# Designing a minibinder against an HMA domain

A valine at the very end of the target chain offered a greasy foothold among charged neighbors. The target was an HMA domain-containing protein from Methyloversatilis, possibly just one domain of it, and the binder was a helical protein of 77 residues. All structures were models, and every binding outcome was a prediction drawn from them.

Target sequence: MNGPLPADVSGGTAETVVHSRIRIVGLNCPKCVVGLQATLEALPGVRQVAIHVEHGDVDVEHLQACDRERLFDAIEQAGYDAV

Starting binder: PSMAESRAELEKIVEKEVGKDKEKMLSLIKKVLLDFKREMGPKAEKEIAELTVFVLRLVRGEYKREIREVYEEVINQ

Backbone model:
Amino acid sequence: MNGPLPADVSGGTAETVVHSRIRIVGLNCPKCVVGLQATLEALPGVRQVAIHVEHGDVDVEHLQACDRERLFDAIEQAGYDAV
Amino acid sequence: PSMAESRAELEKIVEKEVGKDKEKMLSLIKKVLLDFKREMGPKAEKEIAELTVFVLRLVRGEYKREIREVYEEVINQ
Repeated sequence: MNGPLPADVSGGTAETVVHSRIRIVGLNCPKCVVGLQATLEALPGVRQVAIHVEHGDVDVEHLQACDRERLFDAIEQAGYDAV
Repeated sequence: PSMAESRAELEKIVEKEVGKDKEKMLSLIKKVLLDFKREMGPKAEKEIAELTVFVLRLVRGEYKREIREVYEEVINQ
């Protein structure tokens, strides 16, 4: 629940772009980054993915309809732990 | 506290509280992470994430949202 209440139907506006930063633990393999990036980019509502192996960060530009739980699920199915 | 010391304390908290008092468990986990952050400084975010994932593995995936919320609270405090 947020303070501003524009269209407060969660995930309701396909045009609302949000940015999520997720930390991935155990991401030490540059070749593994390609597979993870492709997996995340294939998710409906994901616009851009930037993976920073050096810091273990993933920055995702995505529509609000693709919530963070879907990002976490995809990362976990790829074999990684994330916060 | 070191990473090893923090992991040992997190193991003890989870072993004692999982399945019993979720809010107490989360509060104690948060205290360990905050104590670690105070000792190591703001550049310890990677290590705090590693400790948090360690907890996620200890609870075998239960309480994922709540534990991730604790992580965010620690990082933003």

That valine, target Val83, lay against binder Thr52, Arg68 and Tyr71, on helices 3 and 4. Each mutant was built from the best design so far, the current lead, and compared with it. All mutations were in the binder.

## Glutamate 45 to arginine, alanine 49 to valine, leucine 56 to arginine, arginine 68 to glutamine

Binder Glu45 formed a salt bridge with target Arg23, Ala49 rested against that arginine, and Leu56 grazed target Ala82 and Val83. Binder Arg68 lay against target Phe72 and Val83, paired with Glu76 and hydrogen-bonded to the Ala82 backbone.

The variant showed greatly reduced predicted binding and was dropped. It could not be placed reliably on the target, and no single mutation could be blamed.

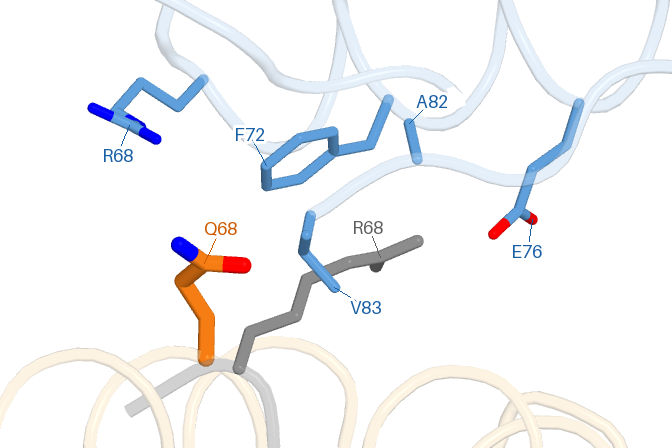
Arginine 68 to glutamine near target Arg68, Phe72, Glu76, Ala82 and Val83, with the old side chain gray, the new one orange and the target blue. The close-ups each come from a single predicted structure, whose polar contacts are dashed; the text follows the consensus of the predictions, so the two can differ.

## Tyrosine 71 to phenylalanine

Binder Tyr71, on helix 4, touched target Val83.

The short version: likely better binding, and this mutant became the current lead. Phe71 kept Val83 and also met target Arg23, while binder Glu72 gained a salt bridge to that arginine. Removing the hydroxyl probably let the ring settle against the arginine's hydrocarbon stem.

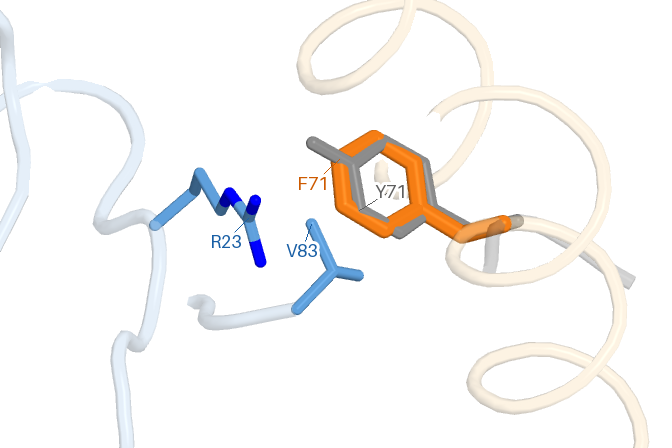
Tyrosine 71 to phenylalanine near target Arg23 and Val83.

## Leucine 56 to phenylalanine, arginine 65 to serine, arginine 68 to glutamate, isoleucine 75 to leucine

Binder Leu56 brushed target Ala82 and Val83, Arg65 brushed Glu69, and Ile75 brushed Arg23. Binder Arg68 held its salt bridge to target Glu76.

Our calculations indicated that these mutations strongly disfavored complex formation, so the lead stood. No dependable pose emerged. A glutamate facing target Glu76 could have turned attraction into repulsion, though it was not tested alone.

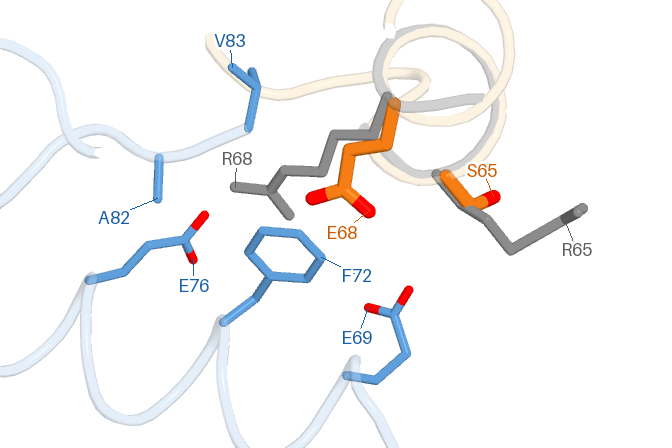
Arginine 68 to glutamate and arginine 65 to serine, overlaid on the lead's pose near target Glu69, Phe72, Glu76, Ala82 and Val83.

## Glutamate 45 to tryptophan, threonine 52 to phenylalanine, lysine 64 to histidine, arginine 68 to methionine

In the lead, binder Glu45 paired with target Arg21 and Arg23, and Thr52 touched Val83. Binder Lys64 and Arg68 both paired with target Glu76.

This variant showed much weaker predicted binding and was set aside, its placement uncertain. Lost charge pairs and added bulk were both plausible causes.

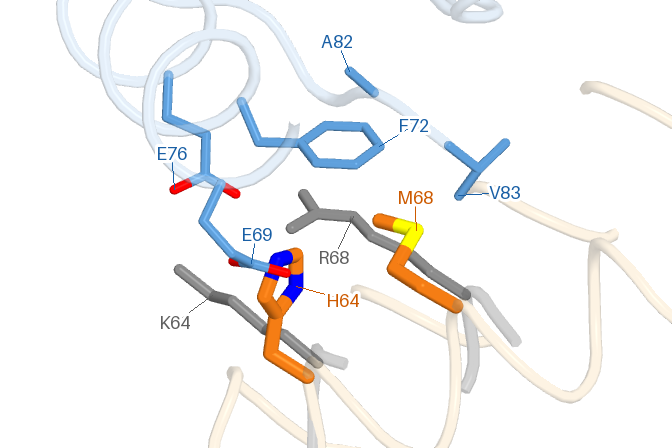
Arginine 68 to methionine and lysine 64 to histidine, overlaid on the lead's pose near target Glu69, Phe72, Glu76, Ala82 and Val83.

## Lysine 31 to glutamate

Binder Lys31, on helix 2, had no lasting contact with the target.

In brief: likely no change, and the lead was retained. Glu31 also stayed clear of the target, presumably why the charge reversal mattered so little.

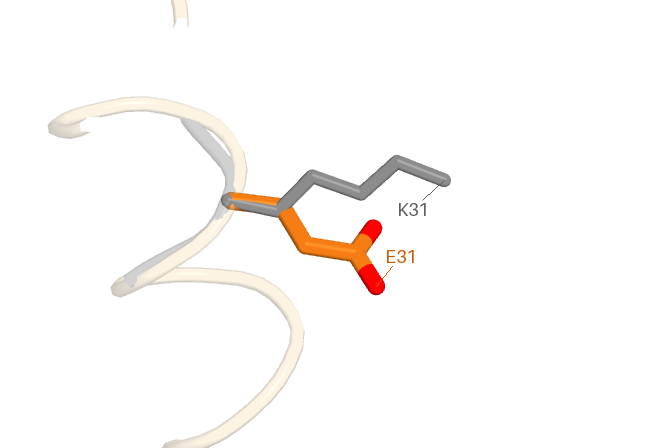
Lysine 31 to glutamate, with no target residue close enough to draw.

## Glutamate 45 to arginine, glutamate 50 to serine, arginine 57 to phenylalanine, isoleucine 75 to threonine

Binder Glu45 paired with target Arg21 and Arg23, Glu50 leaned on Val25, Arg57 paired with Asp81, and Ile75 grazed Arg23.

The calculations indicated that this set heavily disfavored the complex, and it was discarded. Arg45 found a salt bridge with target Asp57 but sat near the like charges of Arg21 and Arg23. The other new side chains made no steady contact, and binder Glu72 lost target Arg23. The new pairing apparently could not repay the combined losses.

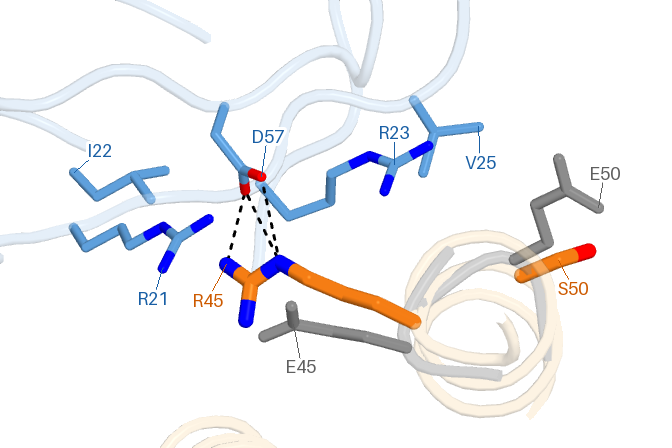
Glutamate 45 to arginine and glutamate 50 to serine near target Arg21, Ile22, Arg23, Val25 and Asp57.

## Arginine 68 to valine

Binder Arg68, on helix 4, reached target Phe72, Glu76, Ala82 and Val83.

The valine variant showed sharply reduced predicted binding and was not kept. This mutation alone left the model without a trustworthy pose. Valine probably lacked both the reach and the charged, hydrogen-bonding tip that the site required.

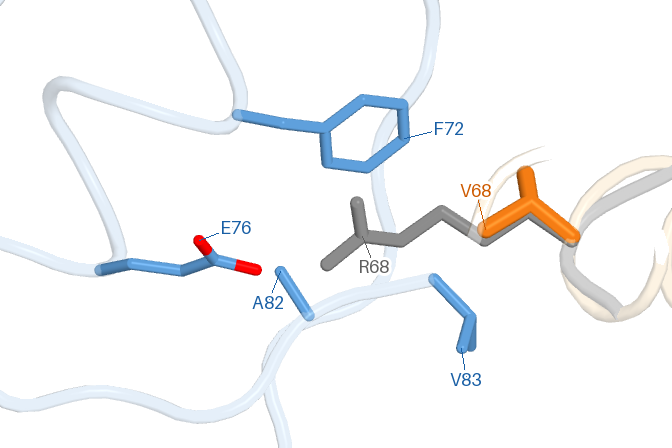
Arginine 68 to valine, overlaid on the lead's pose near target Phe72, Glu76, Ala82 and Val83.

## Aspartate 21 to asparagine

Binder Asp21 sat in a loop without regular target contact.

The short version: binding was likely unchanged, and the lead stayed. Asn21 made no contact either, so the charge here seemed unimportant to the interface.

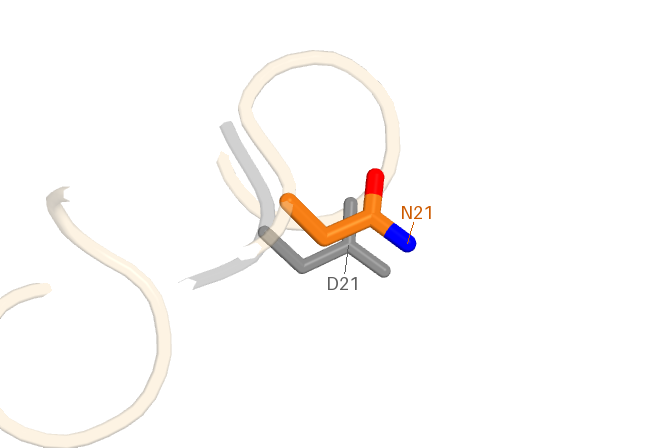
Aspartate 21 to asparagine, with no target residue close enough to draw.

## Glutamate 9 to arginine, glutamate 17 to leucine, leucine 28 to alanine, phenylalanine 71 to tyrosine

Binder Glu9 and Glu17, on helix 1, and Leu28, on helix 2, lay outside the interface. Phe71 touched target Arg23 and Val83.

Our calculations indicated that the combination disfavored complex formation, and it went no further. Tyr71 kept only Val83, and binder Glu72 lost its bridge to target Arg23. This mirrored the earlier gain and pointed to the hydroxyl, although the other mutations, still out of contact, may have contributed.

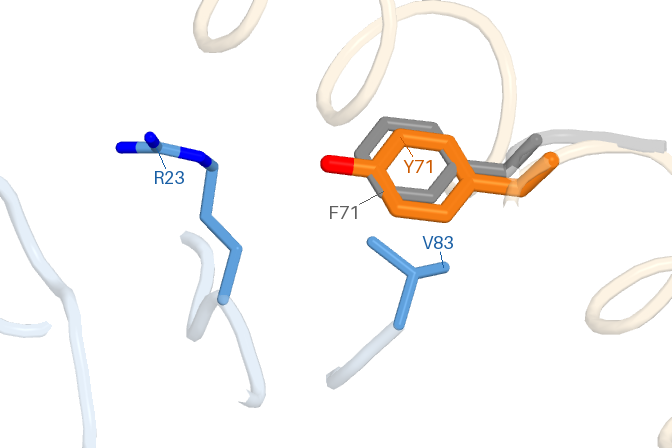
Phenylalanine 71 to tyrosine near target Arg23 and Val83.

## Arginine 68 to methionine

Binder Arg68 combined nonpolar contact at target Phe72 and Val83 with polar bonds to Glu76 and the Ala82 backbone.

The methionine variant showed far weaker predicted binding, with no convincing pose, and the lead held. Methionine is long and flexible, so length alone appeared insufficient. Arginine's charged tip was the likely missing ingredient.

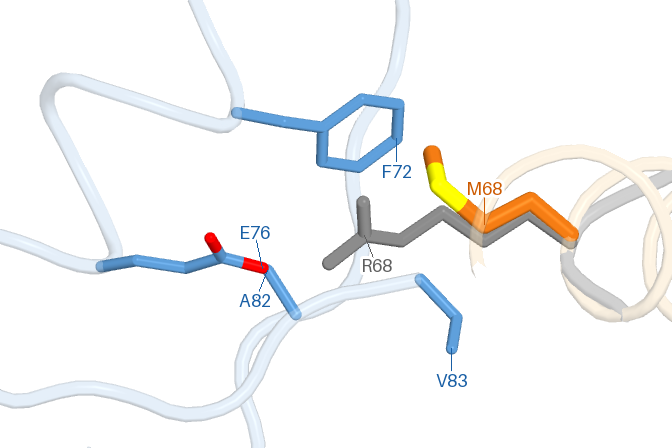
Arginine 68 to methionine, overlaid on the lead's pose near target Phe72, Glu76, Ala82 and Val83.

## Lysine 16 to arginine, methionine 25 to leucine, valine 59 to alanine, glutamine 77 to asparagine

These binder residues sat on helix 1, helix 2, helix 3 and the chain's tail, respectively. None touched the target consistently.

Put briefly: likely better binding, and all four mutations passed into the new current lead. The replacements made no steady target contacts either, so the interface did not explain the gain, and none could be credited individually.

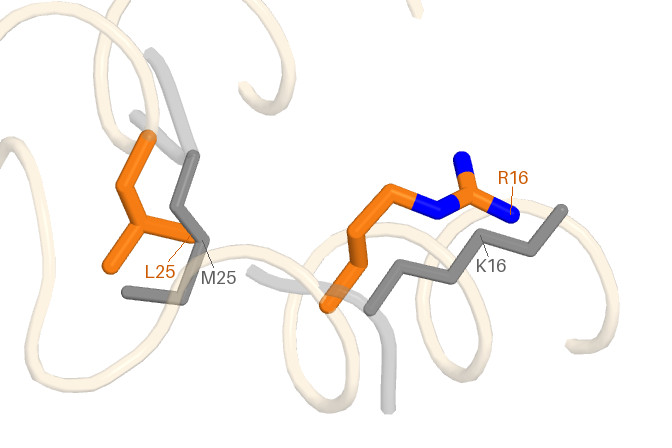
Lysine 16 to arginine and methionine 25 to leucine, with no target residue close enough to draw.

## Leucine 25 to methionine, lysine 43 to glycine, phenylalanine 54 to leucine, phenylalanine 71 to tyrosine

Binder Leu25, loop residue Lys43 and Phe54 on helix 3 had no steady target partners. Phe71 lay against target Arg23 and Val83.

The calculations indicated that these mutations disfavored association, so they were dropped. Again Tyr71 and binder Glu72 lost target Arg23, while the other positions stayed out of contact. The repetition strengthened the case against tyrosine without clearing its companions.

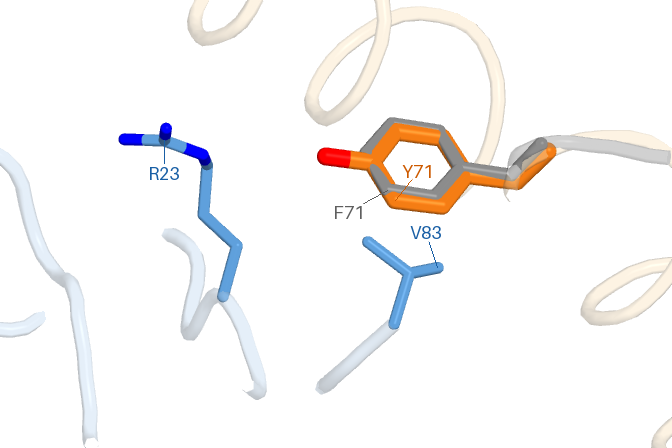
Phenylalanine 71 to tyrosine beside target Arg23 and Val83.

## Glutamate 45 to phenylalanine

Binder Glu45, on helix 3, bridged target Arg21 and Arg23, though it also sat near negatively charged Asp57.

The variant showed reduced predicted binding and was rejected. Phe45 found no stable partner, suggesting that the salt bridges were worth more than any relief from repulsion by Asp57.

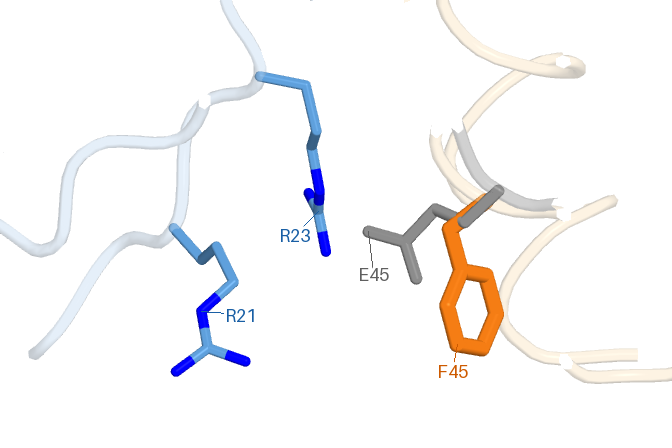
Glutamate 45 to phenylalanine near target Arg21 and Arg23.

## Leucine 56 to histidine, lysine 64 to glutamate, arginine 68 to glutamate, glutamate 72 to aspartate

Binder Leu56 skimmed target Ala82 and Val83, while binder Lys64 and Arg68 paired with Glu76. Binder Glu72 bridged target Arg23 and the target's own Arg68.

The short version: likely much worse binding, leaving the lead in place. The pose was unresolved. Acids facing target Glu76 probably repelled it, though the mutations' separate effects were unknown.

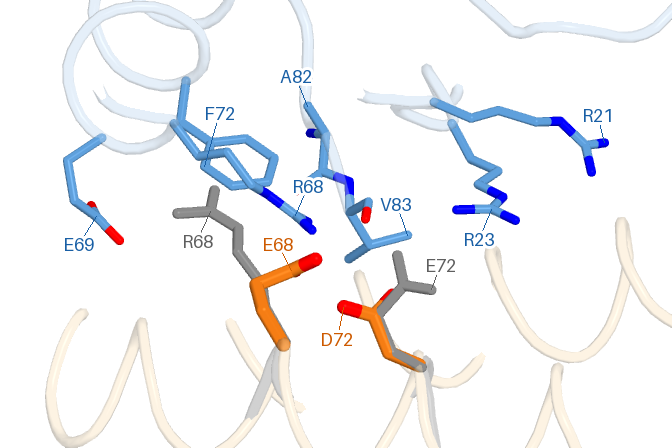
Arginine 68 to glutamate and glutamate 72 to aspartate, overlaid on the lead's pose near target Arg21, Arg23, Arg68, Glu69, Phe72, Ala82 and Val83.

## Glutamate 50 to leucine

Binder Glu50, on helix 3, rested against target Val25.

Our calculations indicated that leucine was roughly neutral toward complex formation, and the lead kept glutamate. Leu50 touched the same valine, so this contact seemed to rely on side-chain carbons rather than charge.

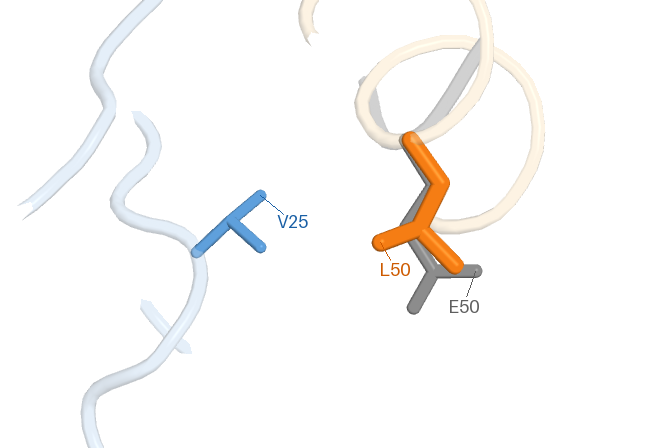
Glutamate 50 to leucine near target Val25.

## Phenylalanine 71 to proline

The ring of binder Phe71 spanned target Arg23 and Val83.

The proline variant showed greatly reduced predicted binding and was abandoned. Pro71 held neither contact, and binder Glu72 lost target Arg23. Besides removing the aromatic ring, proline may have distorted helix 4, since it cannot donate a backbone hydrogen bond.

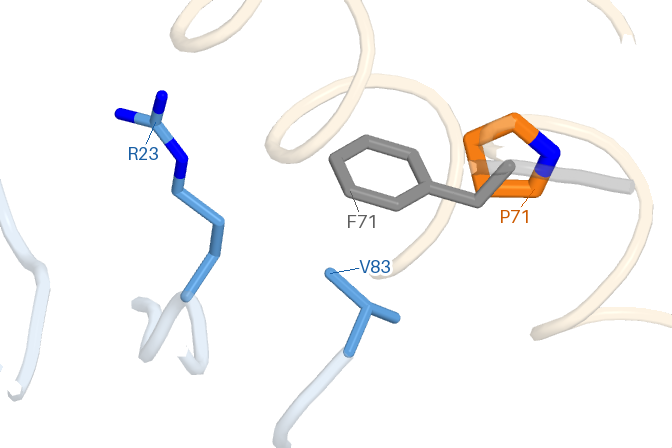
Phenylalanine 71 to proline near target Arg23 and Val83.

## Valine 53 to methionine, phenylalanine 71 to valine, glutamate 72 to aspartate, isoleucine 75 to threonine

Binder Val53 touched target Val25 and Asp81, and Phe71 touched Arg23 and Val83. Binder Glu72 paired with target Arg23 and Arg68, while Ile75 grazed Arg23.

In short: likely far worse binding, and the lead remained. No reliable pose was found. Shorter side chains around target Arg23, or crowding by Met53, could have been responsible.

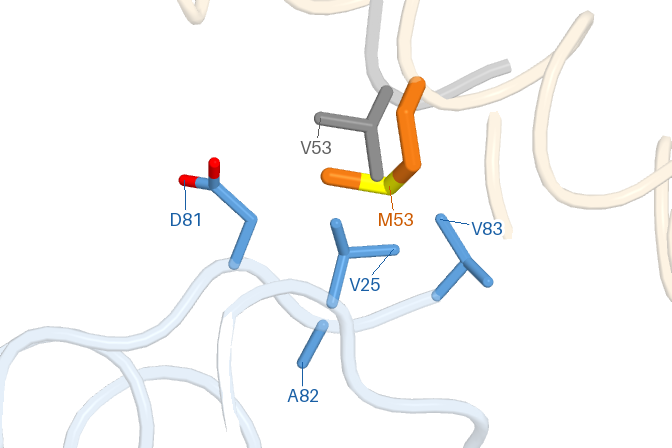
Valine 53 to methionine near target Val25, Asp81, Ala82 and Val83.

## The final design and what the target favored

Final binder: PSMAESRAELEKIVEREVGKDKEKLLSLIKKVLLDFKREMGPKAEKEIAELTVFVLRLARGEYKREIREVFEEVINN

The best design combined tyrosine 71 to phenylalanine with lysine 16 to arginine, methionine 25 to leucine, valine 59 to alanine and glutamine 77 to asparagine. Its interface was modeled with confidence, and its predicted binding was far better than the starting binder's.

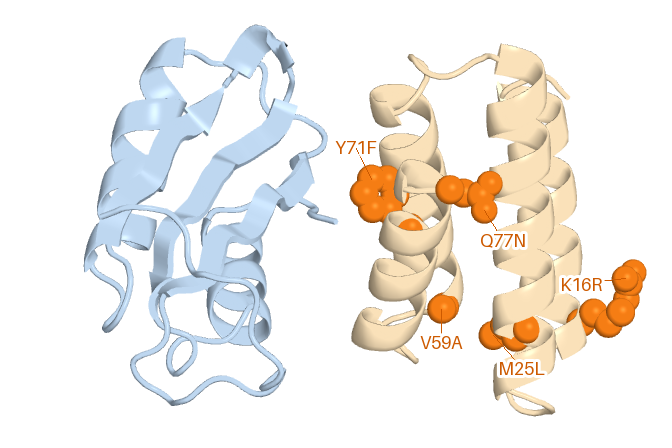
The final complex, with the target pale blue, the binder pale orange and side chains that differ from the start as orange spheres.

The predictions most clearly favored arginine at binder position 68, serving target Phe72, Glu76, Ala82 and Val83 at once. They also favored phenylalanine at binder 71, across target Arg23 and Val83, and glutamate at binder 45, facing Arg21 and Arg23. Binder position 50 accepted glutamate or leucine against target Val25.

Other binder residues completed the modeled interface but were never mutated alone. Glu72 paired with target Arg23 and Arg68, Lys64 with Glu76, and Arg57 with Asp81, while compact Ala49, Thr52 and Val53 fitted against target Arg23, Val83 and Val25, respectively.

Overall, the predictions favored complementary charges around snug nonpolar contacts. They argued against replacing binder Arg68, removing the acid at position 45, or putting tyrosine or proline at position 71.